# Minibinder mutations against a bacterial cupin

The target is a bacterial Cupin 2 conserved barrel domain-containing protein.

Target sequence: MKHHKLDEMVKGWFVGAFVPSCLATDQCEVAIKRYAVGEKEDQHHHKVATEITAIVSGRVMMFEREWQAGDIITIEPGEATSFEALDNSVTVVVKMPSVAGDKYTGLAG

Starting 68-residue minibinder: NAAASASEGPSSPAGIARRAQRRRQRAILRQVIRIYQRWLRFARGDPDWRKILRVAIQVIRGQIRQIQ

Structure prediction before any mutation:
């Protein structure tokens, strides 16, 4: 039996092909992310992976729209969005597959 | 791409490889659920964290269904 705490992980990522992690795999990446109000992530896109972000609590800005608890946003390859926490927020994220270097700044194209 | 096309069929080498990949993906996602369930055992007295973990399990279960 092994035990880890989420705060030992980088930006909430705890499953994937990276260190530290709870489970090393190239099949997916999984995170639980806590944001303080005002935190942002720059616009980016993936060329291969689909990312699913579920809003557990709080309010966030993605795709120039506001989302709240209960919303699940699927980000297809090639779609670009930034992220901003409008309140203290918690998200759950799954990205499939796990591809090294599949994060690109800005818009696709 | 996860979806098999009608022109490739499920018994082709490409179709077999895609089914094997989906099987591996589902197996990994089940392990993620076990991680969440283990964290729930350590989360007594933390209702906010338990709520987060329960939503996380449901998201993973949904993904397993989508990979059919």
């Amino acid at each position: 039996m092994k035990h880890h705490k989420l705060d030992e992980m980088v930006k909430g990522w705890f499953v994937g092909a990276f260190v530290p992690s709870c489970l090393a795999t190239d099949q997916c990446e999984v995170a639980i992310k806590r944001y303080a109000v005002g935190e942002k992530e720059d616009q980016h896109h993936h060329k291969v992976a689909t990312e699913i972000t579920a809003i557990v609590s709080g309010r966030v800005m993605m795709f120039e729209r506001e989302w709240q608890a209960g919303d699940i946003i699927t980000i297809e390859p090639g779609e670009a969005t930034s992220f901003e926490a409008l309140d203290n927020s918690v998200t759950v994220v799954v990205k499939m597959p796990s591809v090294a270097g599949d994060k690109y700044t800005g818009l696709a194209g | 791409n996860a979806a098999a096309s009608a022109s490739e069929g499920p018994s082709s080498p490409a179709g077999i490889a895609r089914r094997a990949q989906r099987r591996r993906q589902r197996a990994i996602l089940r392990q993620v659920i076990r991680i969440y369930q283990r964290w729930l055992r350590f989360a007594r007295g933390d209702p906010d964290w338990r709520k987060i973990l329960r939503v996380a399990i449901q998201v993973i279960r949904g993904q397993i269904r989508q990979i059919q």

All structures and outcomes here are computed predictions, plausible but unconfirmed by experiment.

## The target's strands and the Gln27 loop

Trial 1. Ala56, in the binder's third helix, rests against Val92 on a target strand. Might the Ala56→Trp variant be expected to bind more poorly?

Result: Yes, far poorer binding is expected. The variant has no reliable predicted placement, probably because the bulky indole cannot fit where a methyl group sat.

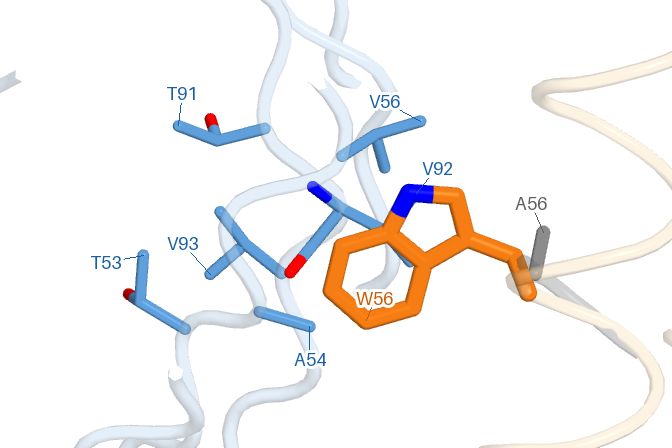
Ala56→Trp overlaid on the earlier pose, with the old side chain gray, the new one orange, and target residues including Ala54, Val56 and Val92 blue. The close-ups each come from a single predicted structure, whose polar contacts are dashed; the description keeps to bonds found in a majority of the models.

Trial 2. Arg24, in the binder's second helix, only grazes the target's loop residue Gln27. Is Arg24→His harmful or helpful to the complex?

Result: Neither; the prediction is roughly neutral, so Arg24 stays. Histidine sits closer against Gln27 and binder Gln63 reaches target Met96, but these contacts apparently add little.

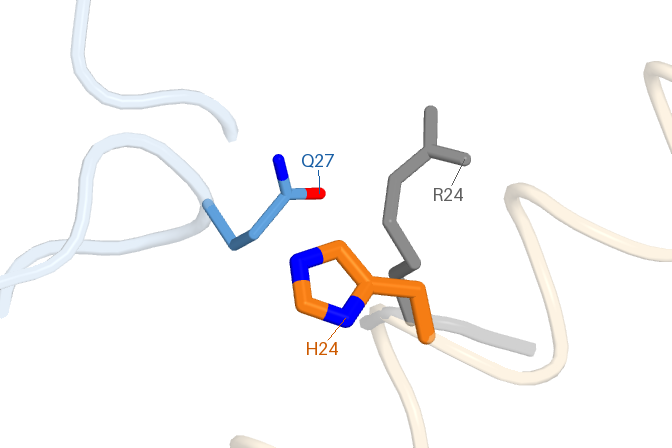
Arg24→His beside target Gln27.

Trial 3. Ala56→Leu puts a branched hydrocarbon where the binder's alanine meets target Val92. How would you describe its impact on binding?

Result: Negative, most likely. The model settles on no convincing complex. Leucine suits valine chemically, which suggests that size is the difficulty.

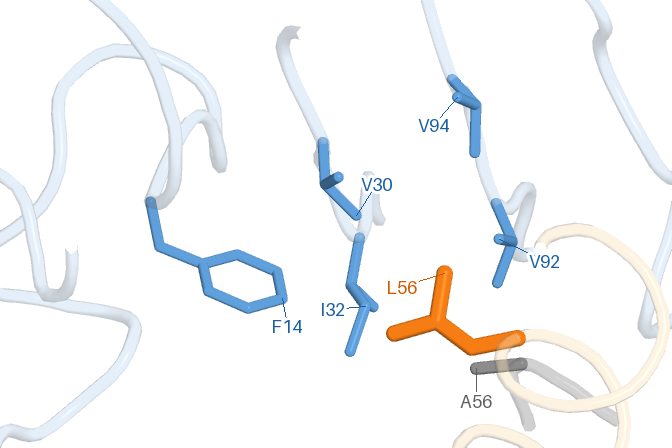
Ala56→Leu with target Phe14, Val30, Ile32, Val92 and Val94.

Trial 4. Would Ala56→Lys, at the same contact with target Val92, likely compromise the binder's hold?

Result: Yes, the hold probably weakens, and Ala56 stays. The binding arrangement is again uncertain. Lysine may crowd the site while pushing a charge into nonpolar surroundings.

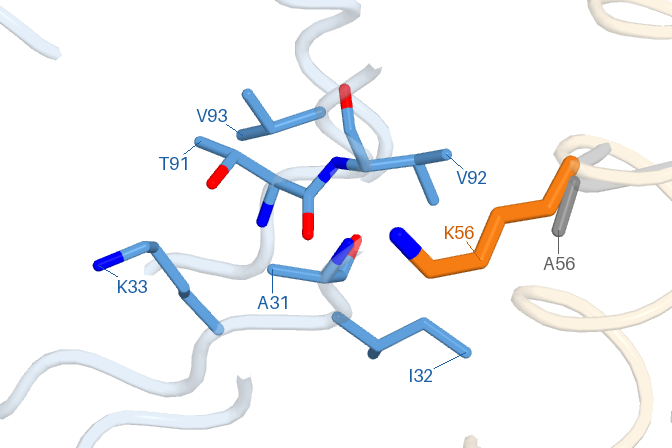
Ala56→Lys overlaid on the earlier pose, with target Ile32, Lys33 and Val92.

Trial 5. Ile67, near the end of the binder's third helix, lies against the target's strand residue Met96. What binding outcome is expected for Ile67→Leu?

Result: Likely improved relative to the start, making this the best design so far. Leucine touches the same methionine, so the contacts alone do not explain the gain. Its branching may fit better, and it generally favors helices more than isoleucine does.

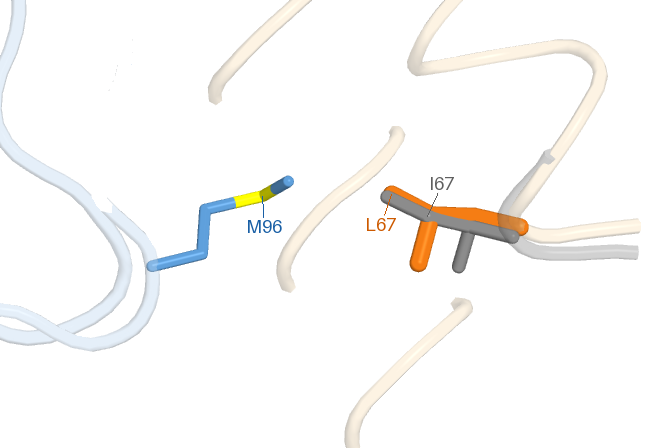
Ile67→Leu beside target Met96.

## Around target Phe14, Ile32 and Val90

Trial 6. The binder's Ile52, in the third helix, nestles against target Ile32, Val56 and Val90. Is Ile52→Glu a gain-of-affinity mutation?

Result: No, predicted affinity falls sharply, and no dependable pose emerges. In this particular design, the carboxylate may be left against nonpolar strand residues without a polar partner.

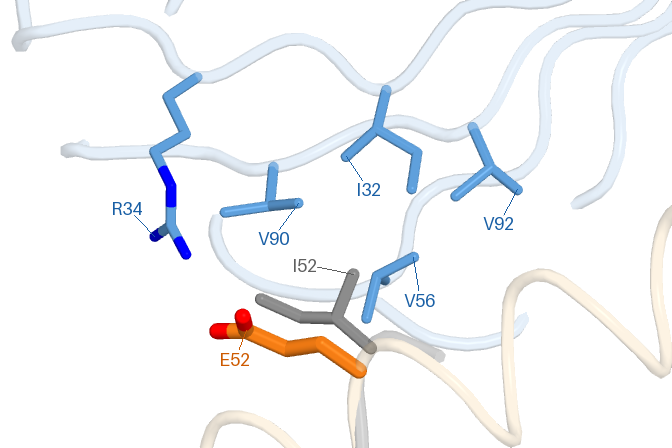
Ile52→Glu overlaid on the earlier pose, with target Ile32, Arg34, Val56 and Val90.

Trial 7. Trp39, in the binder's second helix, leans on the target's loop residue Phe14. Might the Trp39→Phe variant be expected to bind more poorly?

Result: Yes, much poorer binding is expected. The model cannot place the variant with confidence. An aromatic ring alone seems insufficient; tryptophan's breadth or its ring NH may matter.

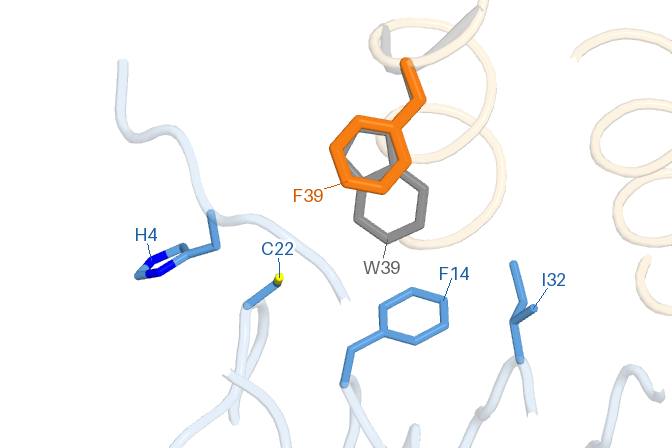
Trp39→Phe overlaid on the earlier pose, with target His4, Phe14, Cys22 and Ile32.

Trial 8. Tyr36, in the binder's second helix, contacts target Phe14 and Ile32. Is Tyr36→Phe harmful or helpful to the complex?

Result: Helpful, by prediction, so Phe36 joins Leu67 in the best design so far. The ring keeps both nonpolar partners, which plausibly prefer it without a hydroxyl. Elsewhere, binder Gln25 gains a hydrogen bond to the backbone of target Gln27, and binder Ile28 reaches target Leu23 and Cys28. Binder Ile52 and Ala56 lose touch with target Ile32 and Val92, respectively.

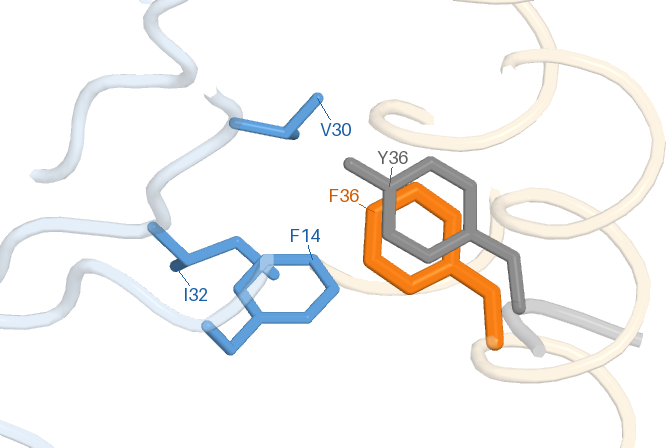
Tyr36→Phe with target Phe14, Val30 and Ile32.

Trial 9. Binder Ile52 now touches target Val56 and Val90. How would you describe the impact of Ile52→Glu on binding in this design?

Result: Strongly positive, most likely, and Glu52 is carried forward. It keeps both valine contacts and also meets target Ser57, forming a hydrogen bond. Binder Trp49 and Val59 gain contact with target Val90 and Val92, respectively, while binder Val32 leaves target Val15. Only Tyr36→Phe separates this variant from that of trial 6. It may shift the binder enough for glutamate to find a polar partner.

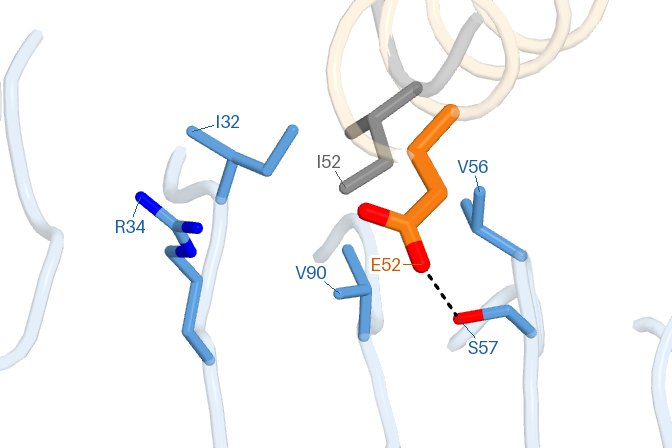
Ile52→Glu with target Arg34, Val56, Ser57 and Val90.

Trial 10. Ile35, in the binder's second helix, sits against target Phe14. Would Ile35→Phe likely compromise the binder's hold?

Result: Yes, probably severely. The ring keeps Phe14 and adds target Cys22 and Leu23, so the contacts do not explain the loss. The larger side chain may fit awkwardly among these loops.

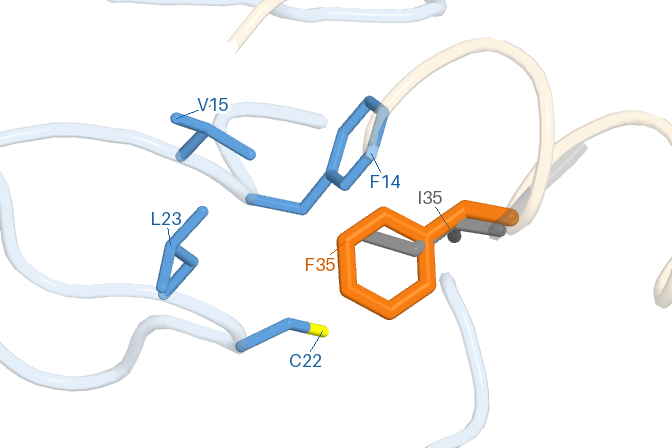
Ile35→Phe with target Phe14, Val15, Cys22 and Leu23.

Trial 11. Binder Trp39 now lies against target Leu6 and Phe14 and hydrogen-bonds to the backbone of target His4. What binding outcome is expected for Trp39→Gln?

Result: Likely much impaired relative to the best design so far. Glutamine merely brushes target His3 and His4, and binder Trp49 and Val59 lose target Val90 and Val92. Together with trial 7, this suggests that the site needs both a broad ring and a hydrogen-bond donor.

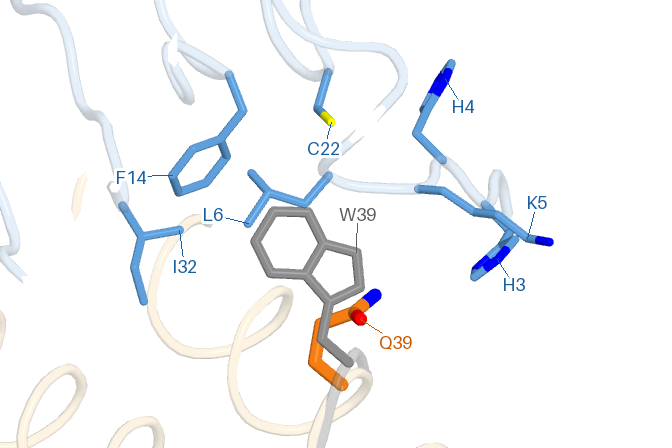
Trp39→Gln with target His3, His4, Leu6 and Phe14.

## Along the binder's second and third helices

Trial 12. Binder Arg24 now rests on target Gln27. Is Arg24→Asp a gain-of-affinity mutation?

Result: No, predicted affinity is essentially unchanged, and Arg24 stays. Aspartate keeps the contact. With histidine also tolerated, charge seems unimportant here.

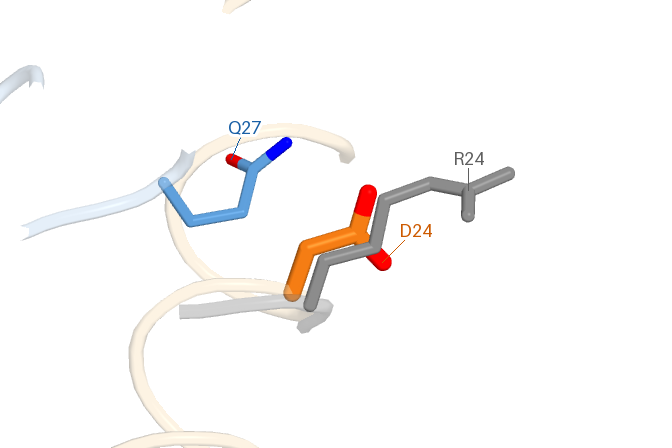
Arg24→Asp beside target Gln27.

Trial 13. Gln63, in the binder's third helix, touches the target's own Ile52, on a strand. Might the Gln63→Ile variant be expected to bind more poorly?

Result: No; binding is expected to be similar, and Gln63 stays. Isoleucine keeps that contact and adds target Val94, but binder Trp49 and Val59 part from target Val90 and Val92. The changes may cancel.

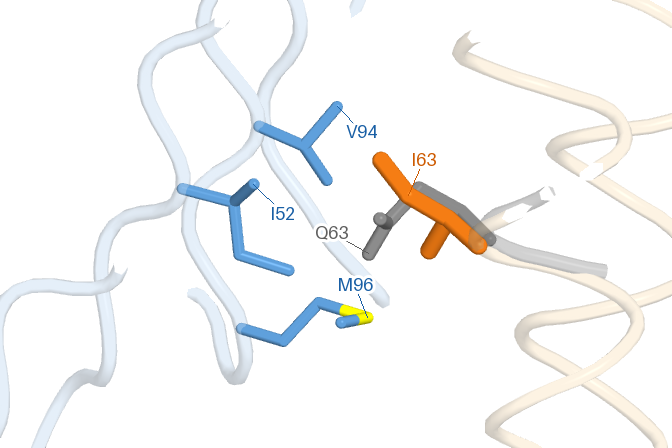
Gln63→Ile with target Ile52, Val94 and Met96.

Trial 14. Trp49, in the binder's third helix, spans target Leu6, Ile32, Arg34 and Val90. Is Trp49→Arg harmful or helpful to the complex?

Result: Very harmful, by prediction. Arginine gives up that packing and brings its positive charge near target Arg34, both probably costly. Binder Glu52 gains a salt bridge to Arg34 but no longer packs against target Ser57, and binder Val59 loses target Val92.

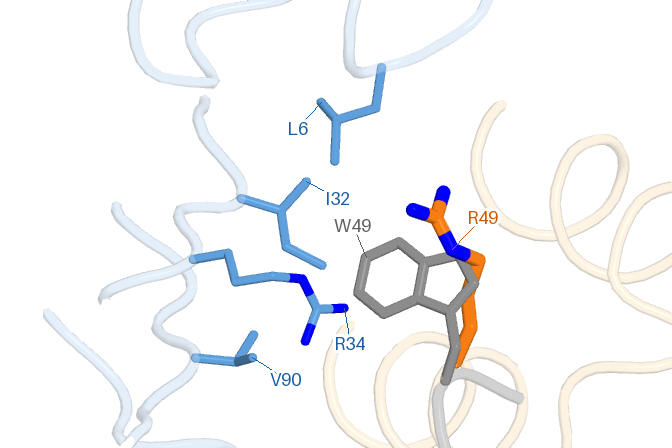
Trp49→Arg with target Leu6, Ile32, Arg34 and Val90.

Trial 15. Binder Glu52 contacts target Val56, Ser57 and Val90, hydrogen-bonding to the serine. How would you describe the impact of Glu52→Pro on binding?

Result: Strongly negative, most likely. The complex has no trustworthy modelled arrangement. Proline's side chain cannot make the hydrogen bond and probably distorts the helix.

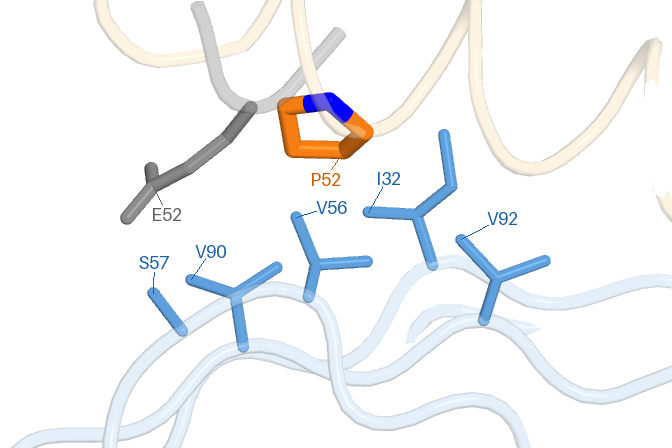
Glu52→Pro with target Val56, Ser57 and Val90.

Trial 16. Gln25, in the binder's second helix, touches target Met96 and hydrogen-bonds to the backbone of target Gln27. Would Gln25→Leu likely compromise the binder's hold?

Result: Unlikely; the predicted hold is about the same, and Gln25 stays. Leucine lies against target Gln27, Cys28 and Met96. That packing may offset the lost hydrogen bond and the withdrawal of binder Arg24 from target Gln27 and binder Ile28 from target Leu23 and Cys28.

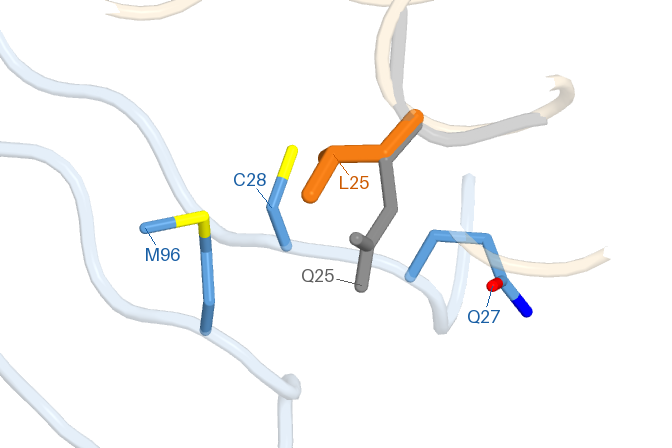
Gln25→Leu with target Gln27, Cys28 and Met96.

## The whole interface

The best design overall, from trial 9, carries Tyr36→Phe + Ile52→Glu + Ile67→Leu. It is predicted to bind far better than the start, with a confidently modelled interface.

Final sequence: NAAASASEGPSSPAGIARRAQRRRQRAILRQVIRIFQRWLRFARGDPDWRKELRVAIQVIRGQIRQLQ

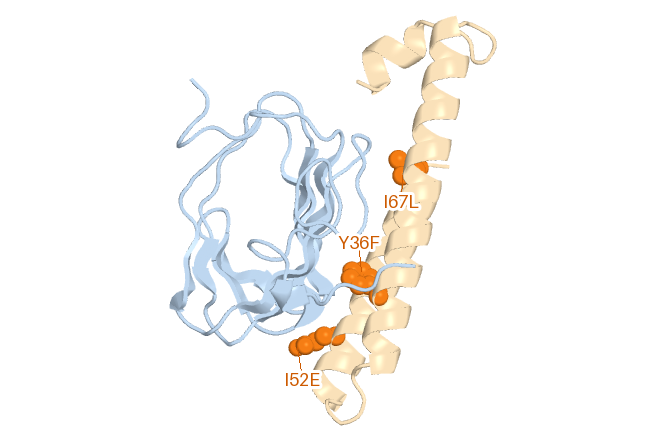
The final complex, with the target pale blue, the binder pale orange and side chains that differ from the start as orange spheres.

The predictions favor a largely nonpolar binder face with well-placed hydrogen bonds. On the second helix, they favor Ile35, Phe36 and Trp39 around target Phe14, with the tryptophan also bonding to the target's His4 backbone. On the third, they favor Trp49 across target Leu6, Ile32, Arg34 and Val90, a small residue at position 56, and leucine at 67 against target Met96. Glutamate at 52, reaching target Ser57, is favored with Phe36 in the binder but strongly disfavored with Tyr36.

Binder positions 24, 25 and 63 appear more tolerant. The predictions argue against large side chains at 56, phenylalanine at 35, smaller replacements for Trp39, proline at 52, and a positive charge at 49 beside the target's Arg34.